# Mutating a minibinder against YtxJ

The binder covers a surface of YtxJ, a bacillithiol system redox-active protein from Cytophagales, made up of the N-terminal segment, a pair of strands near the C-terminus and the final helix. It offers both hydrophobic and acidic side chains.

Target sequence: MFKNLFGSGSEKKSTKSIPWETLQTAAQFGELISSSQKQPVLIFKHSTRCAVSVSVLARLEQSWEAEEMKGIKPYFLDLIRFREVSDLVAEKLKILHESPQVILVLNGEAFYEDSHYGILYEEIKAALANA

Starting binder, 91 residues: QGLSPEQEAYLAEFLPRKFRNAYRAARRKRRAQGLPPLSDAEAERAFERAGRRFARYMYLSGELNREQYRQYLRLVRRMVRPAARYFRRNQ

Computed backbone of the complex, before any changes:
Amino acid sequence: MFKNLFGSGSEKKSTKSIPWETLQTAAQFGELISSSQKQPVLIFKHSTRCAVSVSVLARLEQSWEAEEMKGIKPYFLDLIRFREVSDLVAEKLKILHESPQVILVLNGEAFYEDSHYGILYEEIKAALANA
Amino acid sequence: QGLSPEQEAYLAEFLPRKFRNAYRAARRKRRAQGLPPLSDAEAERAFERAGRRFARYMYLSGELNREQYRQYLRLVRRMVRPAARYFRRNQ
């Protein structure tokens, strides 16, 4: 089986952190929705206790190119700690909850989502280019 | 050398979400342009582009060998028409 998908052969680390905003409260979700009126927003739902989520986050951070992503606002949601906010996101954006999960939002509407080993930087970039 | 039935089933599980994302993107763009919903043929083309892009990434990343990649491309092609019918019915 393909259990080590996308994780092999990573020698060179471009470890520039993604400039995460935190998503921990309903008020912050409101701010996220407002921000999405001006620029695309990315929500990454992360589980600190899930090996898939840890692996996918690491791959996304290794692939991240700051210049390409200048126009988006990335939010980080620790779904273990902030279950109520995770539920709110799923309800308001009408996106079935998954872990890990990426959701792209523009004008208060989700226009892309993916989960698990399907989360790829290049597909996020392509989705942003077509927004 | 090739994909086992179990491997093929696993890889097939990625495609519905890739297709849904492609459908959403195309629908959103067409609505902004005042165009009607996608035809089945337009949806099939969008789905094939999305599926082939994912398959190519799997090949270039080393997760699939050349024969497995070709098999996956054939799987994508087989799935696009049923997917287009599904999205038409659920518009």
């Amino acid at each position: 089986m393909f259990k080590n998908l996308f994780g092999s052969g990573s020698e060179k680390k471009s470890t520039k952190s993604i400039p995460w905003e935190t998503l921990q409260t309903a008020a912050q979700f409101g701010e996220l929705i407002s921000s999405s009126q001006k620029q695309p927003v990315l929500i990454f739902k992360h589980s600190t206790r899930c090996a898939v989520s840890v692996s996918v986050l690491a791959r996304l951070e290794q692939s991240w190119e700051a210049e390409e992503m200048k126009g988006i606002k990335p939010y980080f949601l620790d779904l273990i700690r902030f279950r109520e906010v995770s539920d709110l996101v799923a309800e308001k954006l009408k996106i079935l909850h998954e872990s890990p999960q990426v959701i792209l939002v523009l004008n208060g509407e989700a226009f892309y989502e993916d989960s698990h080993y399907g989360i790829l930087y290049e597909e996020i970039k392509a989705a942003l280019a077509n927004a | 050398q090739g994909l086992s039935p179990e491997q093929e089933a696993y890889l097939a599980e990625f495609l519905p979400r890739k297709f849904r994302n492609a459908y959403r993107a195309a629908r959103r763009k067409r609505r902004a342009q005042g165009l009607p919903p996608l035809s089945d043929a337009e949806a099939e083309r969008a789905f094939e582009r999305a599926g082939r892009r994912f398959a190519r990434y799997m090949y270039l990343s080393g997760e699939l060998n050349r024969e497995q990649y070709r098999q996956y491309l054939r799987l994508v092609r087989r799935m696009v028409r049923p997917a287009a019918r599904y999205f038409r019915r659920n518009q």

All structures and outcomes here are computed, and none is measured. Each mutant is built on and compared with the best design so far, the incumbent.

## 1. L64R

Binder loop residue L64 rests against target F2. Arginine here is predicted to be deleterious. It finds no steady partner, the binder shifts, and binder L11 also leaves F2. A charged side chain is probably a poor replacement beside that aromatic ring.

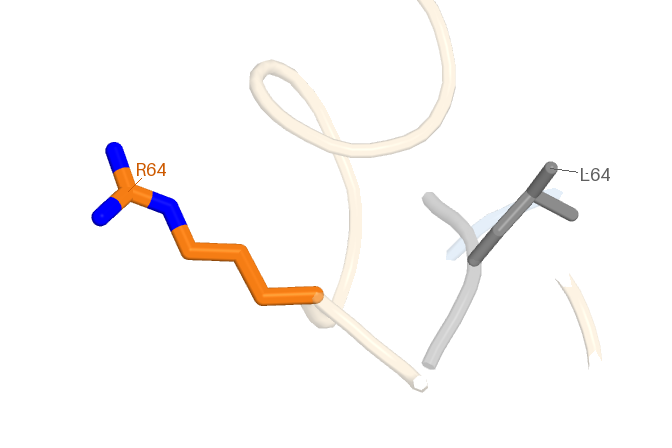
L64R with the old binder overlaid on the new pose, old side chain gray and new orange; target residues, blue in these close-ups, are too distant to appear. Dashes in these pictures mark polar contacts in a single prediction; a bond that most other predictions lack is treated as absent in the text.

## 2. R28F

R28, in the binder's first helix, lies against target F111. The predicted effect is positive, and the mutant becomes the incumbent. F28 keeps that contact and adds target L106 and E109, suggesting that a ring suits this largely hydrophobic strand surface. Elsewhere, binder R53 replaces K18 as the salt-bridge partner of target E123.

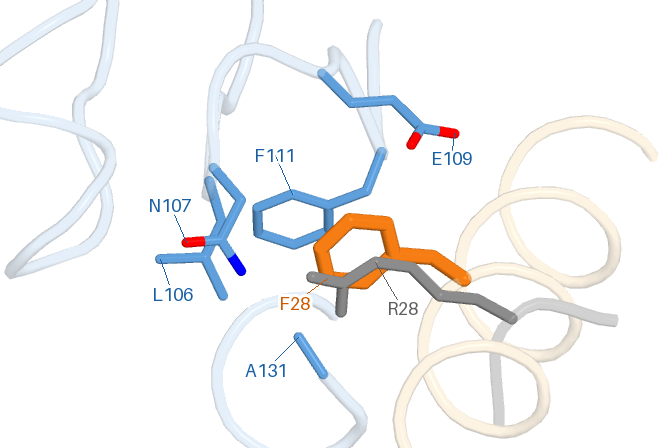
R28F with target L106, E109 and F111.

## 3. F14L

F14, in the first helix, contacts target Y117 and G118. The mutation is predicted to be neutral and is not kept. Leucine only grazes target L5, so the ring's contacts seem to contribute little.

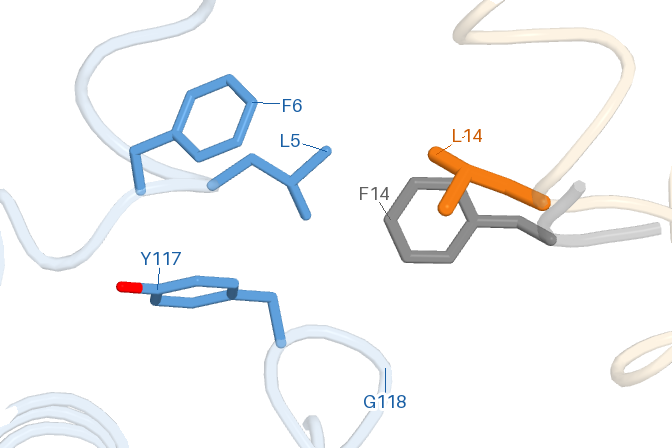
F14L with target L5, Y117 and G118.

## 4. R24L

R24, a turn before binder F28, also leans on target F111. The mutant is expected to be a weaker binder. Leucine still touches F111, and the binder even gains contacts with the target's N-terminus, so the contacts do not explain the decline.

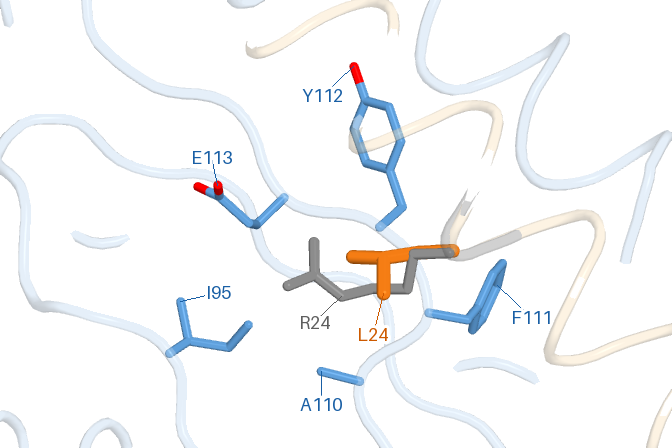
R24L with target F111, Y112 and E113.

## 5. R17N

R17, in the first helix, forms salt bridges with target E98, E113 and D114 and a hydrogen bond with S115. The predicted effect is negligible, and the incumbent stays. Asparagine hydrogen-bonds to D114 and S115 but loses the salt bridges. These may be worth little, since exposed charges are already well stabilized by water.

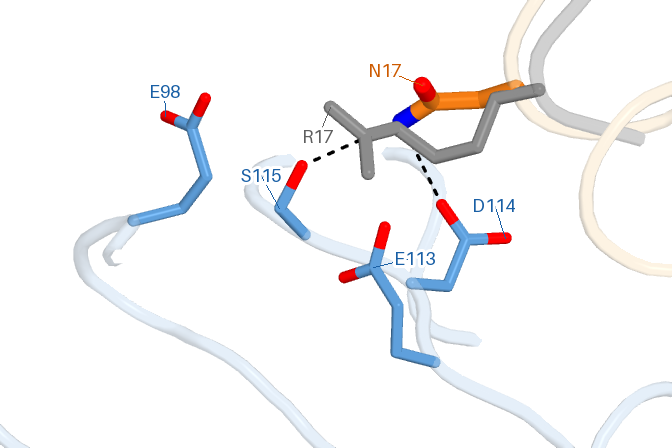
R17N with target E98, E113, D114 and S115.

## 6. Y10E + K29F

In the first helix, Y10 contacts target F2, while K29 just brushes target N130. The mutant is expected to be a much stronger binder, and both mutations carry forward.

E10 has no steady contact, whereas F29 settles against target L106, F111, N130 and A131. Binder F14 loses its contacts. Extra hydrophobic burial beside F28 is a plausible explanation, though this pair cannot separate the two contributions.

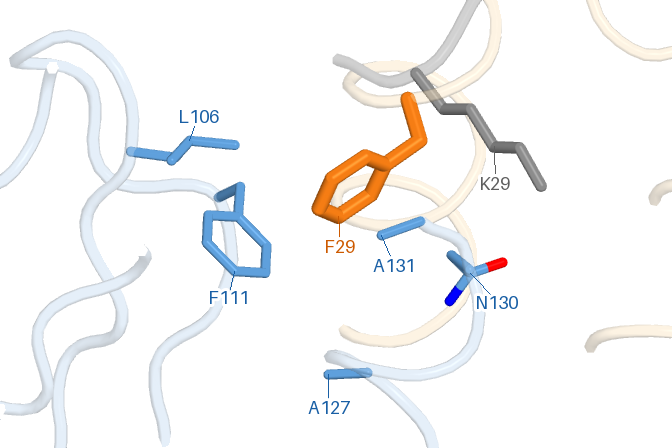
K29F with target L106, F111, N130 and A131.

## 7. F14L + A25V

Binder F14 now has no steady partner. A25, further along the helix, touches target A127 and makes a backbone hydrogen bond with F111. The pair is predicted to be beneficial and becomes the incumbent.

L14 again only grazes target L5, while V25 nestles among target F111, Y112, A127 and N130. Valine probably fills space between strand and helix. F14L alone was neutral, which points toward A25V, although that comparison used an earlier incumbent.

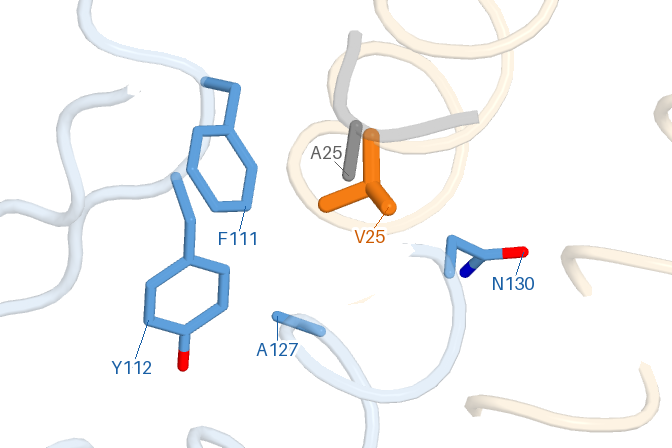
A25V with target F111, Y112, A127 and N130.

## 8. R17L + K18H

Binder R17 still pairs with the acidic cluster. Its neighbor K18 forms a salt bridge with target D114, hydrogen-bonds to the G118 backbone and touches E123. By the model, this mutant is less likely to bind.

L17 has no steady contact, H18 keeps only E123, and some contacts with the target's N-terminus disappear. Since R17N was tolerated, losing the lysine or both charges together may be the problem.

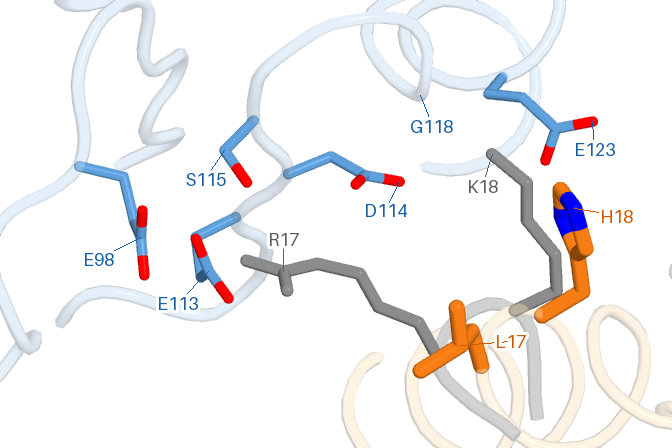
R17L + K18H with target E98, E113, D114, G118 and E123.

## 9. R53F + M58L

In the binder's second helix, R53 forms a salt bridge with target E123 and touches A126, while M58 contacts target F2 and L5. The predicted effect is strongly negative.

F53 lies against E123 without balancing its charge, and L58 barely reaches L5. Binder Q7 and L64 also lose target F2. Either the lost ion pair or the looser packing could be responsible.

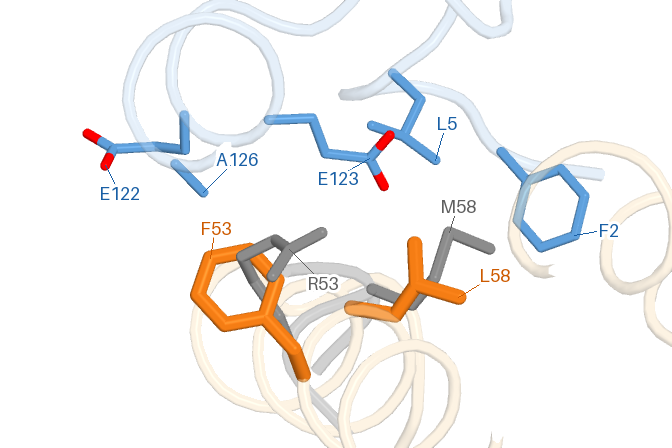
R53F + M58L with target F2, L5, E123 and A126.

## 10. E10L + R24L

Binder E10 skims target M1 and F2, and R24 rests on target F111. The combination is predicted to be deleterious. L10 gains packing against target F2 and F6, but L24 hardly touches F111. R24L was unfavorable alone and may account for this too; any benefit from L10 fails to compensate.

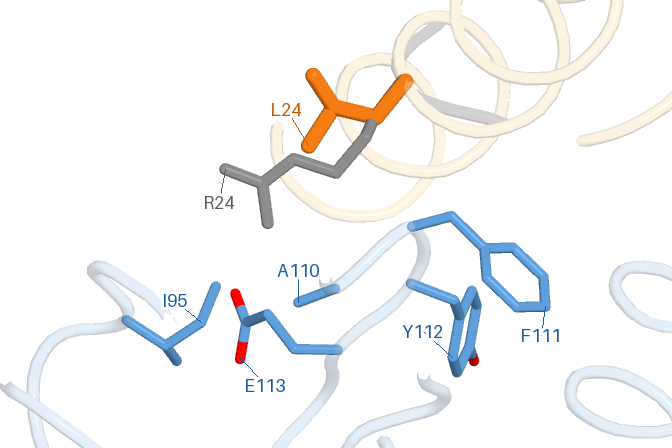
R24L with target F111, Y112 and E113.

## 11. F29H

Binder F29 spans target L106, F111, N130 and A131. The mutant is expected to be a weaker binder. Histidine retains the two helix-end contacts but loses L106 and F111. The smaller, more polar ring seems less suited to this patch, supporting a role for F29 in mutant 6.

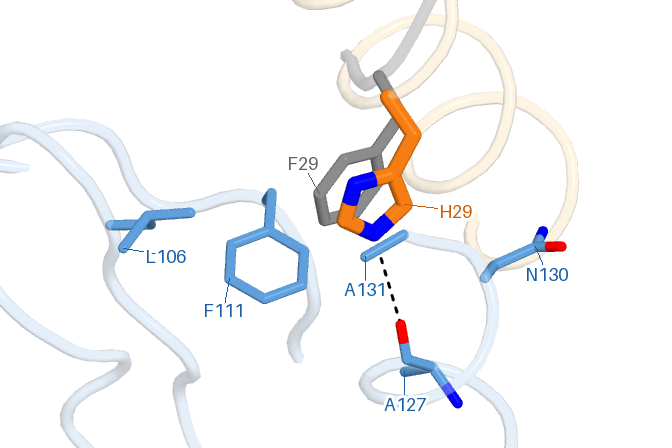
F29H with target L106, F111, N130 and A131.

## 12. V25Y + L64W

Binder V25 sits among target F111, Y112, A127 and N130, and L64 touches target F2. This mutant is far less likely to bind, by the model.

Y25 gains a hydrogen bond to N130 but loses Y112, and W64 has no steady contact. Binder R17 also loses its salt bridge to target E113. Either larger ring may be too bulky for its site.

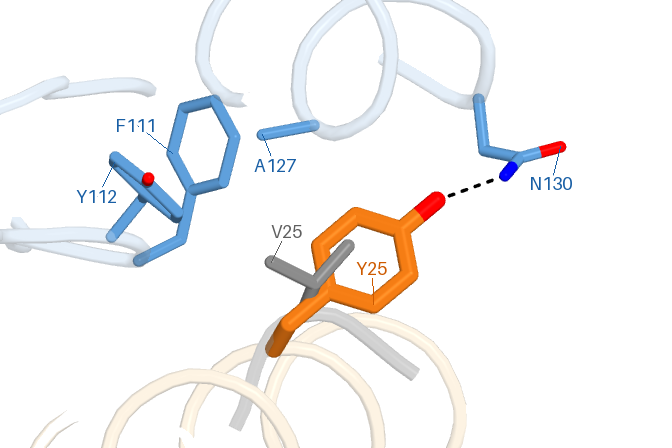
V25Y with target F111, Y112, A127 and N130.

## 13. R17V

Binder R17 engages target E98, E113, D114 and S115. Valine is predicted to be neutral and is not adopted. It only brushes D114, so even the hydrogen bonds that asparagine kept appear dispensable. This turns suspicion in mutant 8 toward K18H, without isolating it.

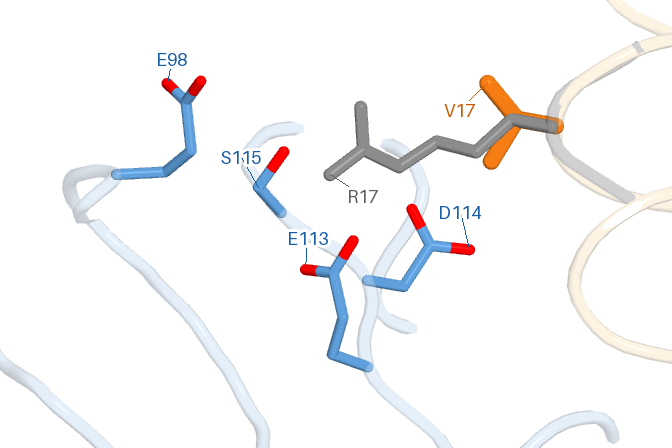
R17V with target E98, E113, D114 and S115.

## 14. F54S + E63P

F54, in the second helix, covers target L5 and L120. Binder loop residue E63 touches target F2, K3 and N4 and hydrogen-bonds to the backbone from K3 to L5. The predicted effect is negative.

S54 merely grazes target E123, and P63 touches only L5. Hydrophobic packing and hydrogen bonds vanish together, and either loss could matter.

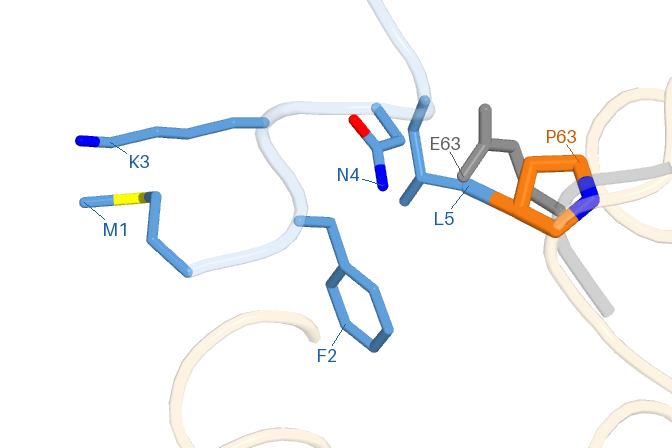
E63P with target F2, K3, N4 and L5.

## 15. N21A

N21, in the first helix, touches target Y112 and hydrogen-bonds to D114 and the E113 backbone. The mutant is expected to be a much weaker binder. Alanine keeps the Y112 contact but neither hydrogen bond. The short amide probably anchors the helix to the target's strand, which a methyl group cannot do.

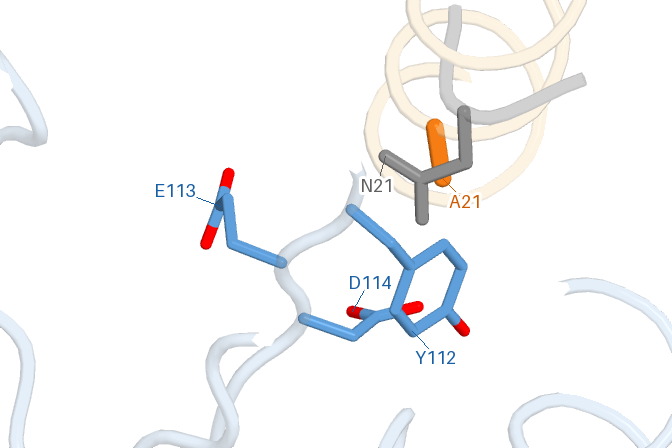
N21A with target Y112, E113 and D114.

## 16. R53F

Binder R53 pairs with target E123 and touches A126. The mutation is predicted to be strongly deleterious. The ring ends up against two target glutamates, E122 and E123, probably a poor setting for a nonpolar group. Binder K18 picks up the E123 salt bridge without rescuing the design. R53F alone could therefore explain mutant 9, leaving the effect of M58L unknown.

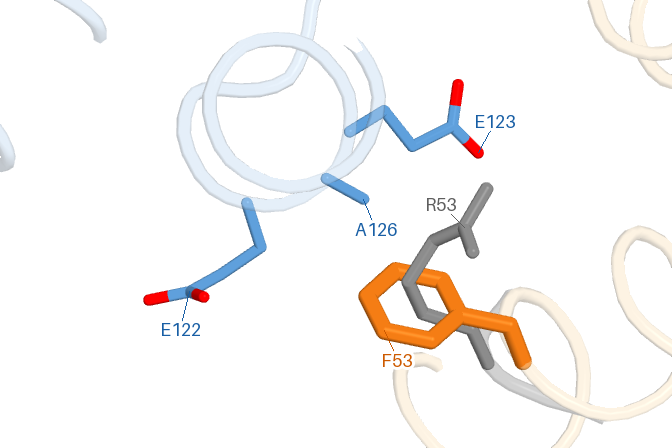
R53F with target E122, E123 and A126.

## What this target wants

The best design is mutant 7, carrying Y10E + F14L + A25V + R28F + K29F. It is expected to be a much stronger binder than the starting design, and its interface is predicted with confidence.

Final sequence: QGLSPEQEAELAELLPRKFRNAYRVARFFRRAQGLPPLSDAEAERAFERAGRRFARYMYLSGELNREQYRQYLRLVRRMVRPAARYFRRNQ

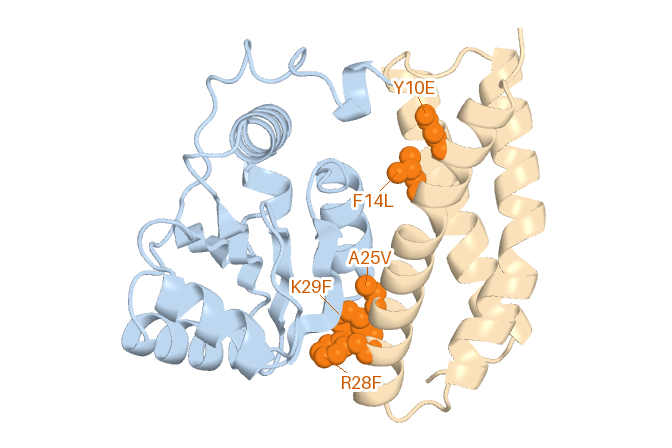
The final complex, target pale blue and binder pale orange, with side chains that differ from the start as orange spheres.

The predictions favor hydrophobic coverage around target L106, F111 and A127, with phenylalanines at binder positions 28 and 29 and, less certainly, a compact valine at 25. They also favor two polar anchors: binder N21 hydrogen-bonding to target E113 and D114, and binder R53 pairing with target E123. Binder positions 14 and 17 tolerate change, despite the salt bridges at 17.

Arginine is preferred to leucine at binder position 24, and leucine to arginine at 64. Binder K18, F54 and E63 look worth keeping, though each was changed only in a pair. The predictions argue against adding polarity at 29, removing the amide at 21, putting phenylalanine at 53, or introducing bulky rings at 25 and 64 together.